The target is a toxin of the RelE/ParE family, from a type II toxin-antitoxin system in Weeksellaceae, and the sequence used may be just one domain of it.

Target sequence: MVEKIIWTTQAKNELFDILDYWKNRNKSTIYSQKLFQLIQNQINLIILFPEIGRKTNFEDVRVKIIKEYLLFYEVKDSNLYILTIKSSKQNPNKFRIK

Starting binder, a nanobody: QVQLQESGGGLVQAGGSLTLSCAVSGLTFSRSAMGWFRQAPGKEREFVAAIDSRGGKTYYTDSVKGRFTISRDNAKNTVFLQMNSLKPEDTAVYYCAARESVLRGGKRVPISEAYWGQGTQVTVSS

Predicted structure:
């Protein structure tokens, strides 16, 4: 199943930007902390049942909606790769993996 | 041979309650995460609830939080879904799922693929 969780550089940067956006908008870390906890909970669920995400146009890549965000991931070689996090208003068929 | 057998489905009026059961054999239940998924006609199968192997962590989709409760009895190799305050939108075929895994070096390592039951129909009428 899943031995470890690997965040791409793109996904790490996107997560940081999302959390920073809400901190600056709200002048508080409260929502950023709640959102981070929600994302962590969803990742733990994906570890248990990777099939909870919808299939995408890219083979082996799935997407899970978390609030207004789309978490793109795949399981490969017993690793869970967190590939990118996009706003749900973005076209999910246009994301790219490096 | 791994088998997952759902039961407890049926027809119920809105506001009513049902308890689904899933009996599991052919795997080590105490090392298995259990889940409930559902599929309404013309829709993709969606996640409902999950419980880890020790029963300490539960997960719910937002639309069922506060109304549904997942639990497990490791002595009976059975997972349950208590469904309260049922709505017509809850009408679906409900599937039990199991995934066996072990910890190795502090990391989860799978020892099986996911297994699925045949489903049980839940119909909520107004």
């Amino acid at each position: 199943m899943v031995e470890k969780i690997i965040w791409t550089t793109q996904a790490k940067n996107e997560l940081f930007d999302i959390l920073d956006y809400w901190k600056n908008r709200n002048k508080s870390t409260i929502y950023s902390q709640k959102l981070f906890q929600l994302i962590q909970n969803q990742i733990n669920l994906i570890i248990l049942f990777p099939e909870i995400g919808r299939k995408t146009n890219f083979e082996d890549v799935r997407v899970k909606i978390i609030k207004e965000y789309l978490l793109f991931y795949e399981v490969k070689d017993s690793n869970l790769y967190i590939l990118t996090i996009k706003s749900s208003k973005q076209n999910p068929n246009k994301f790219r993996i490096k | 041979q791994v088998q997952l057998q759902e039961s407890g489905g049926g027809l119920v009026q809105a506001g009513g309650s049902l308890t689904l059961s899933c009996a599991v054999s052919g795997l080590t239940f105490s090392r298995s995460a259990m889940g409930w998924f559902r599929q309404a006609p013309g829709k993709e199968r969606e996640f409902v609830a999950a419980i880890d192997s020790r029963g300490g962590k539960t997960y719910y989709t937002d639309s069922v939080k506060g109304r549904f409760t997942i639990s497990r009895d490791n002595a009976k190799n059975t997972v349950f879904l208590q469904m309260n305050s049922l709505k017509p939108e809850d009408t679906a075929v409900y599937y039990c799922a199991a995934r066996e895994s072990v910890l190795r070096g502090g990391k989860r390592v799978p020892i099986s693929e996911a297994y699925w039951g045949q489903g049980t129909q839940v119909t909520v009428s107004s």

The site combines a helical stretch and its adjoining loop residues, from target Asn41 to Arg54, with the N-terminal Met1, Val2 and Glu3. Numbering is sequential along each chain and follows no antibody scheme. All structures and binding effects here are model predictions, and experiments might disagree. Each mutant alters the nanobody and is compared with the reference, the best design so far.

The first mutant is Y59K+P110Y. Tyr59 in CDR2 rests against target Asn44, Leu45 and Leu48, while Pro110 in CDR3 only grazes target Met1 and Val2. Calculations indicate that the pair strongly disfavors complex formation. No reliable pose emerges. Lysine may cover the leucines poorly, but either mutation could be responsible.

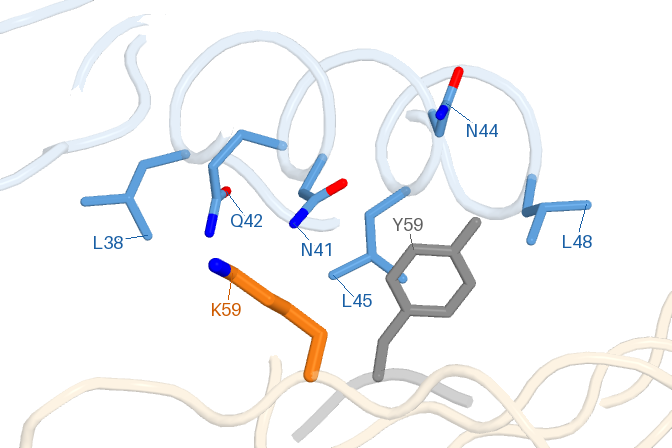
Y59K near target Asn44, Leu45 and Leu48, with the old side chain gray, the new one orange and target residues blue. Here and below, any dashes link polar atoms that lie close in one sampled model; the text goes by what most predictions agree on, which may be fewer bonds.

A33E changes a CDR1 alanine that lies against target Leu48 and Phe49. Relative to the reference, predicted binding deteriorates. The binder's placement becomes uncertain, probably because burying a carboxylate against hydrophobic side chains costs it water and offers no partner in return.

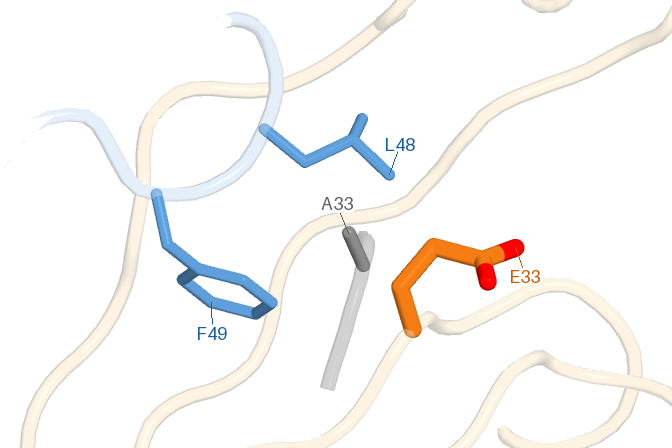
A33E beside target Leu48 and Phe49.

S53W replaces a CDR2 serine that has no stable contact with the target. When it is introduced, the modelled complex is tighter. Trp53 reaches target Leu48, and binder Val109 gains contact with target Met1. The broad indole ring plausibly buries more of the leucine. This mutant becomes the reference.

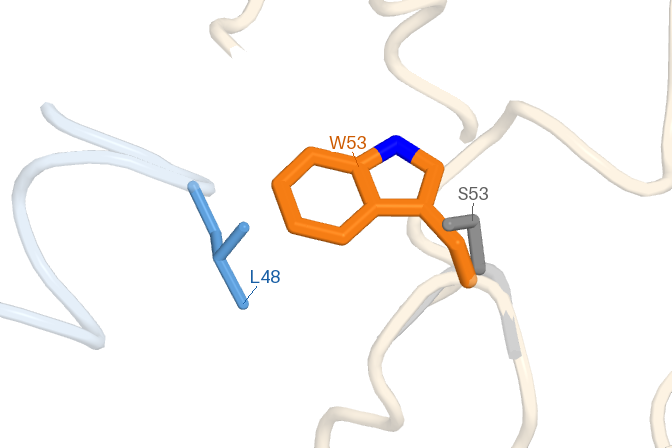
S53W with target Leu48.

A33I+R99K alters the alanine on target Leu48 and Phe49 together with Arg99 in CDR3, which hydrogen-bonds to the target's Leu48 backbone and forms a salt bridge with its Glu51. If these mutations go ahead, the reference is expected to be the far better binder. No dependable pose is found. Lysine keeps the charge, so crowding by isoleucine is a suspect, though lysine's different reach could also matter.

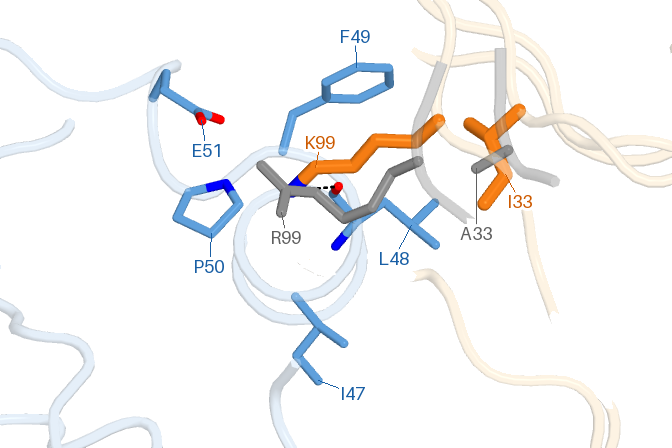
A33I+R99K with target Leu48, Phe49 and Glu51.

R99L+E113K removes the same arginine, with its hydrogen bond and salt bridge, and reverses the charge of CDR3 Glu113, which has no lasting target contact. With this pair, the binder is predicted to grip much worse. Its position is unresolved. A leucine side chain can make neither polar interaction, but the effect of Lys113 cannot be separated out.

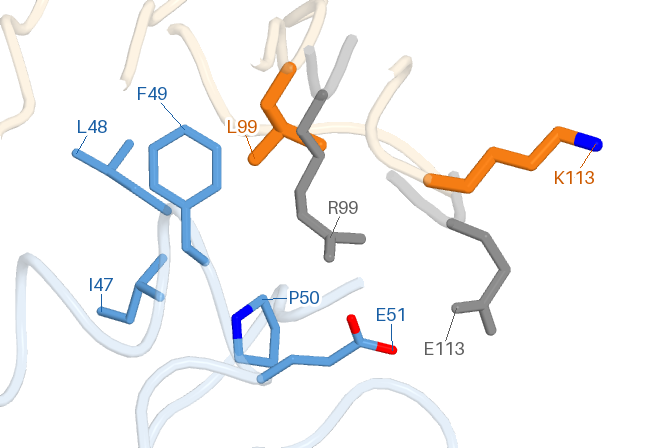
R99L+E113K with target residues Ile47 through Glu51.

Y59A+R99E takes away both the ring on target Asn44, Leu45 and Leu48 and the arginine paired with target Glu51. Calculations indicate that this heavily disfavors the complex, and they yield no credible pose. Lost packing and repulsion between two glutamates are both plausible causes.

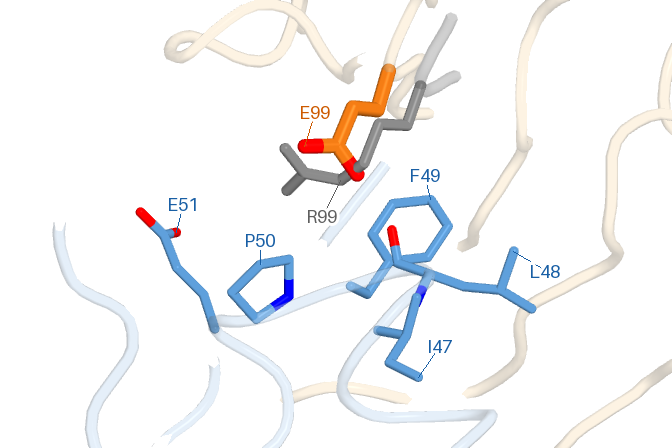
R99E near target Leu48, Phe49 and Glu51.

A98L enlarges a CDR3 residue that just brushes target Phe49. Predicted binding falls below that of the reference. Leu98 still only brushes the ring, so the added bulk gains no packing, and the contacts do not explain the decline.

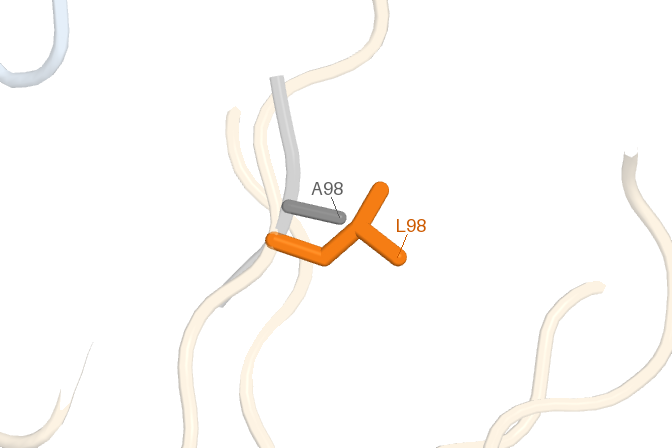
A98L, with no target residue near enough to be drawn.

R99T+P110M changes the arginine that engages target Leu48 and Glu51, along with Pro110, which in this reference lies on target Ile47 and shares a backbone hydrogen bond with target Val2. When both are introduced, the computed complex is about as tight as before. Thr99 keeps the hydrogen bond to Leu48 and touches Phe49, while Met110 keeps the proline's contacts and adds Leu48. The salt bridge goes, as does binder Ala97's contact with Phe49. Arginine is thus replaceable here, perhaps because the new packing compensates. The reference stays.

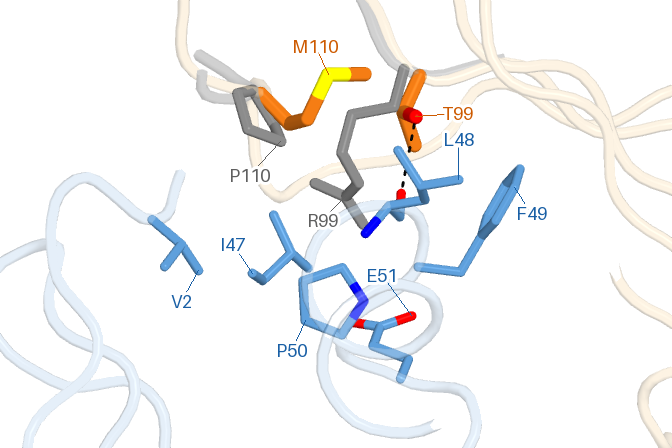
P110M+R99T with target Val2 and Ile47 through Glu51.

Y59N+A98L shrinks the tyrosine on target Asn44, Leu45 and Leu48 and enlarges the alanine at the edge of target Phe49. If it goes ahead, the reference should remain much the stronger binder in the model. No trustworthy pose results. A98L alone was less damaging, which suggests that losing the ring adds to the harm.

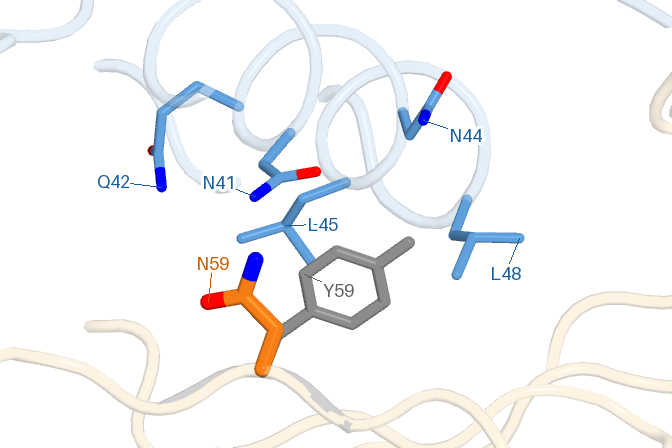
Y59N laid onto the earlier design's pose, with target Asn44, Leu45 and Leu48.

A50V+Y59N makes the same tyrosine swap and enlarges CDR2 Ala50, which sits on target Phe49. With these mutations, the predicted grip is worse. Val50 touches target Leu45 as well as Phe49, but Asn59 keeps only Leu45. Binder Phe37 and Arg99 gain packing on target Glu51 and Leu48 respectively, while binder Phe47 loses Leu45 and binder Lys57 loses its hydrogen bond to target Asn41. The interface seems to shift without making up for the missing ring.

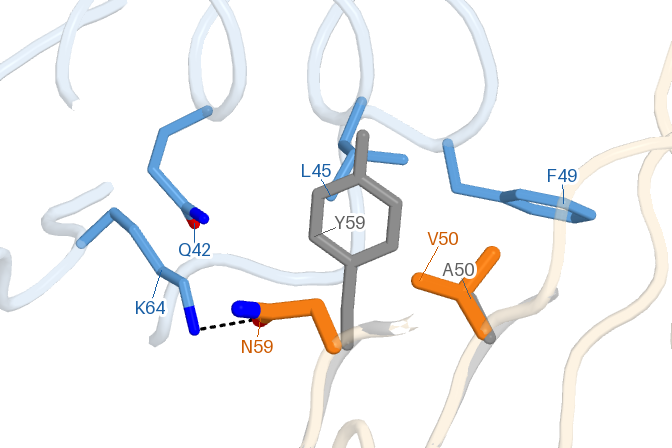
Y59N+A50V with target Leu45 and Phe49, the old binder laid onto the new pose.

K57R+Y59F changes the CDR2 lysine bonded to target Asn41 and removes the hydroxyl from the tyrosine on target Asn44, Leu45 and Leu48. Calculations indicate that the pair is roughly neutral toward complex formation. Arg57 drops the hydrogen bond and only skims Asn44, whereas Phe59 keeps the tyrosine's contacts and adds Asn41. The ring appears to matter more than the hydroxyl. The reference is retained.

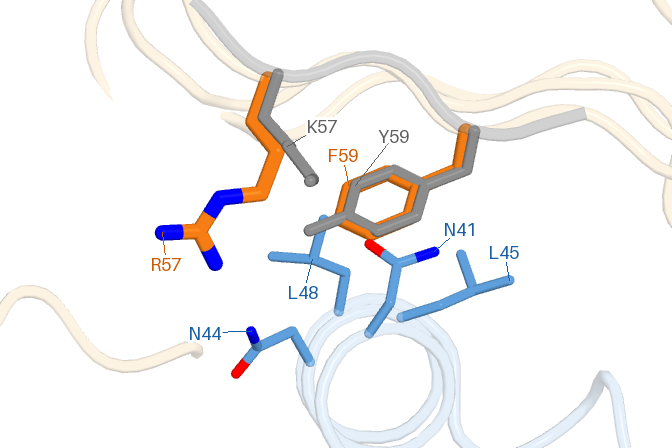
Y59F+K57R with target Asn41, Asn44, Leu45 and Leu48.

A33K puts a long, positive side chain where alanine meets target Leu48 and Phe49. Predicted binding deteriorates sharply, leaving no convincing pose. Since glutamate also fared poorly, as did the mutant containing isoleucine, this spot probably needs something small and uncharged.

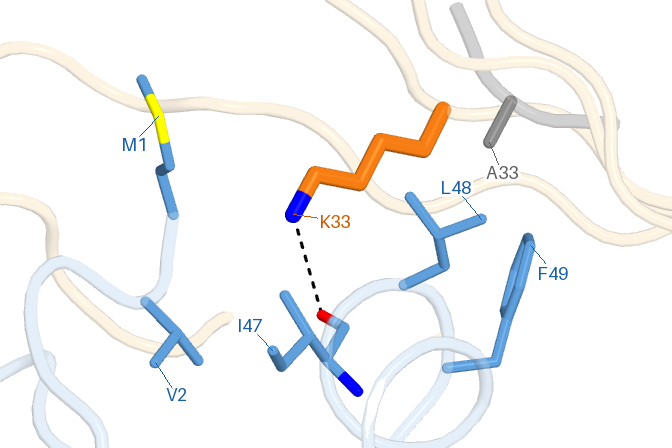
A33K with target Met1, Val2, Leu48 and Phe49.

I111G removes a CDR3 side chain that leans on target Met1. When it is introduced, the complex is predicted to be tighter. Gly111 hardly reaches Met1, so the contacts do not account for the gain. Glycine's backbone freedom may let the loop settle more comfortably. The new reference carries S53W+I111G.

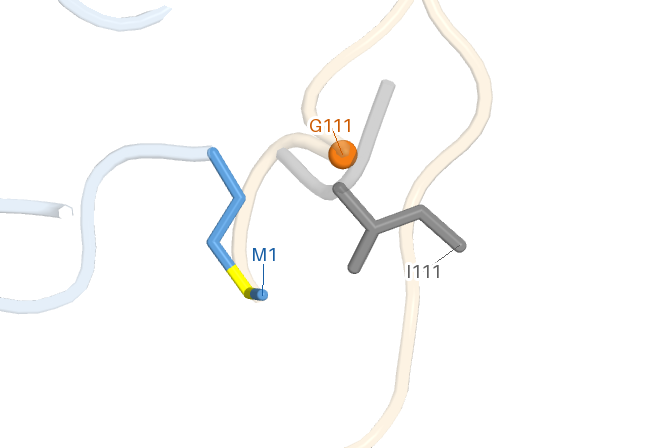
I111G with target Met1.

Y59E replaces the ring that now spans target Asn41, Asn44, Leu45 and Leu48. If it goes ahead, the reference is computed to be the better binder by a wide margin. The mutant cannot be placed reliably. This single change supports what the pairs suggested, that the helix face suits an aromatic side chain better than a charged one.

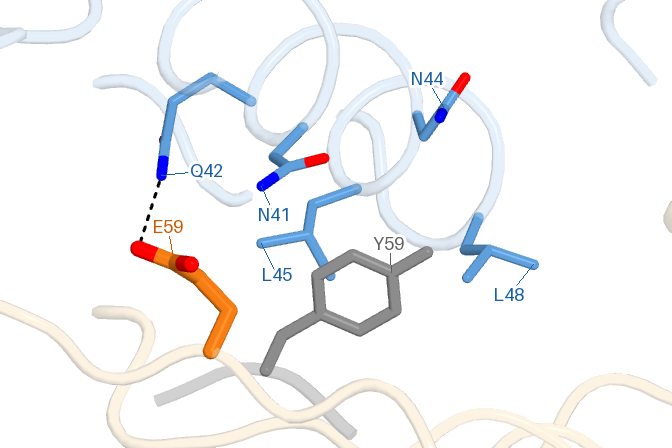
Y59E with target Asn41, Asn44, Leu45 and Leu48.

R108W+A114L changes two CDR3 residues: Arg108 has no persistent target contact, and Ala114 only grazes target Glu51. With both, the binder is expected to grip better. Leu114 settles against target Phe49 and Glu51, while Trp108 still makes no stable contact. Binder Trp53 loses target Leu48, and binder Ala97 loses Phe49. The leucine's packing is the more visible explanation, but neither mutation is tested alone. Both join the reference.

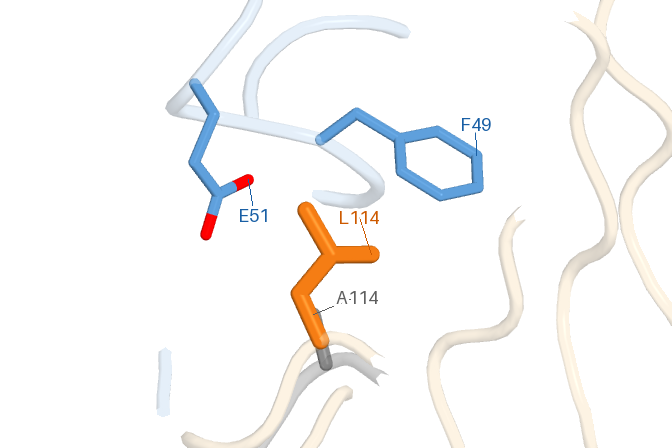
A114L with target Phe49 and Glu51.

A50K+V102I changes the alanine on target Phe49 and a CDR3 valine on target Met1. Calculations indicate that it greatly disfavors the complex, and no pose is well defined. A lysine pressed against the hydrophobic patch seems a likelier cause than isoleucine's one extra carbon, although the two are not separated.

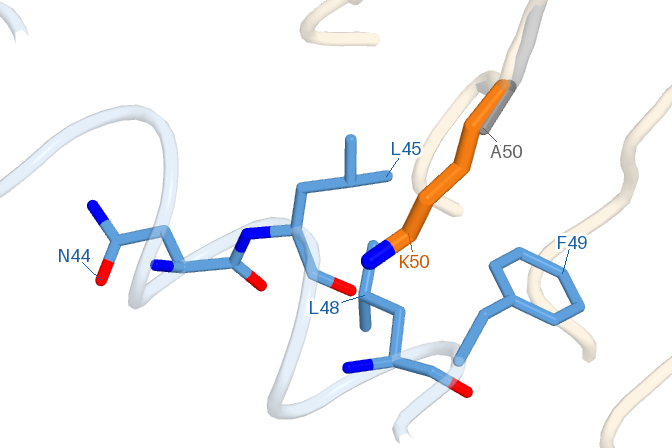
A50K laid onto the earlier design's pose, with target Leu45, Leu48 and Phe49.

G35R replaces a CDR1 glycine that lightly touches target Phe49. Relative to the reference, predicted binding drops steeply, and no reliable pose remains. The glycine probably leaves room for the target's ring, which a large, charged arginine would take away.

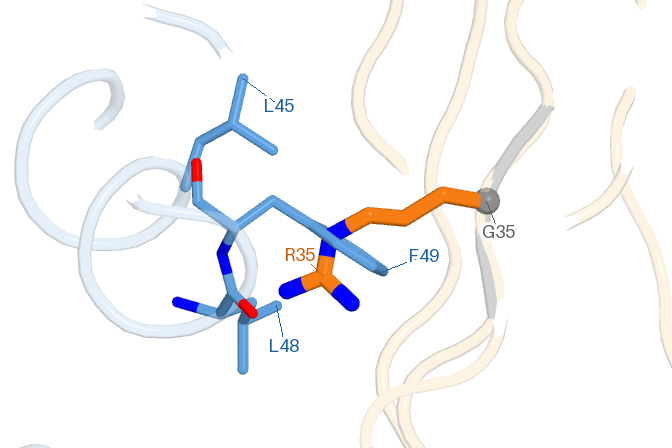
G35R laid onto the earlier design's pose, with target Leu45, Leu48 and Phe49.

The best design overall is S53W+I111G+R108W+A114L. It is predicted to bind far better than the starting nanobody, and its interface is modelled with confidence.

Final sequence: QVQLQESGGGLVQAGGSLTLSCAVSGLTFSRSAMGWFRQAPGKEREFVAAIDWRGGKTYYTDSVKGRFTISRDNAKNTVFLQMNSLKPEDTAVYYCAARESVLRGGKWVPGSELYWGQGTQVTVSS

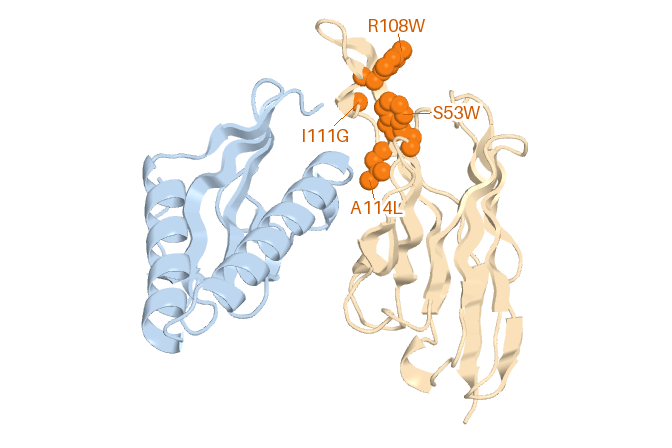
The whole final complex, with the target pale blue, the binder pale orange and side chains that differ from the start as orange spheres.

The predictions favor a binder that encloses the target's hydrophobic Leu45, Leu48, Phe49 and Ile52. Binder Ala33, Gly35 and Ala50 are best kept small and uncharged around Phe49, with framework Phe37 and Phe47 covering Ile52 and an aromatic at position 59 lying along the target helix. Binder position 99 does well with a hydrogen bond to the target's Leu48 backbone. Arginine there adds a salt bridge to Glu51, though threonine serves alongside Met110. CDR3 also holds the target's N-terminus, through Val102 and Val109 packing, an Arg104 salt bridge to Glu3, and the backbone of position 110.

The predicted gains come with tryptophan at binder position 53, glycine at 111, and leucine at 114 paired with tryptophan at 108. The changes to avoid are charged side chains at 33, 35, 50 or 59, loss of the ring at 59, and extra bulk at 98.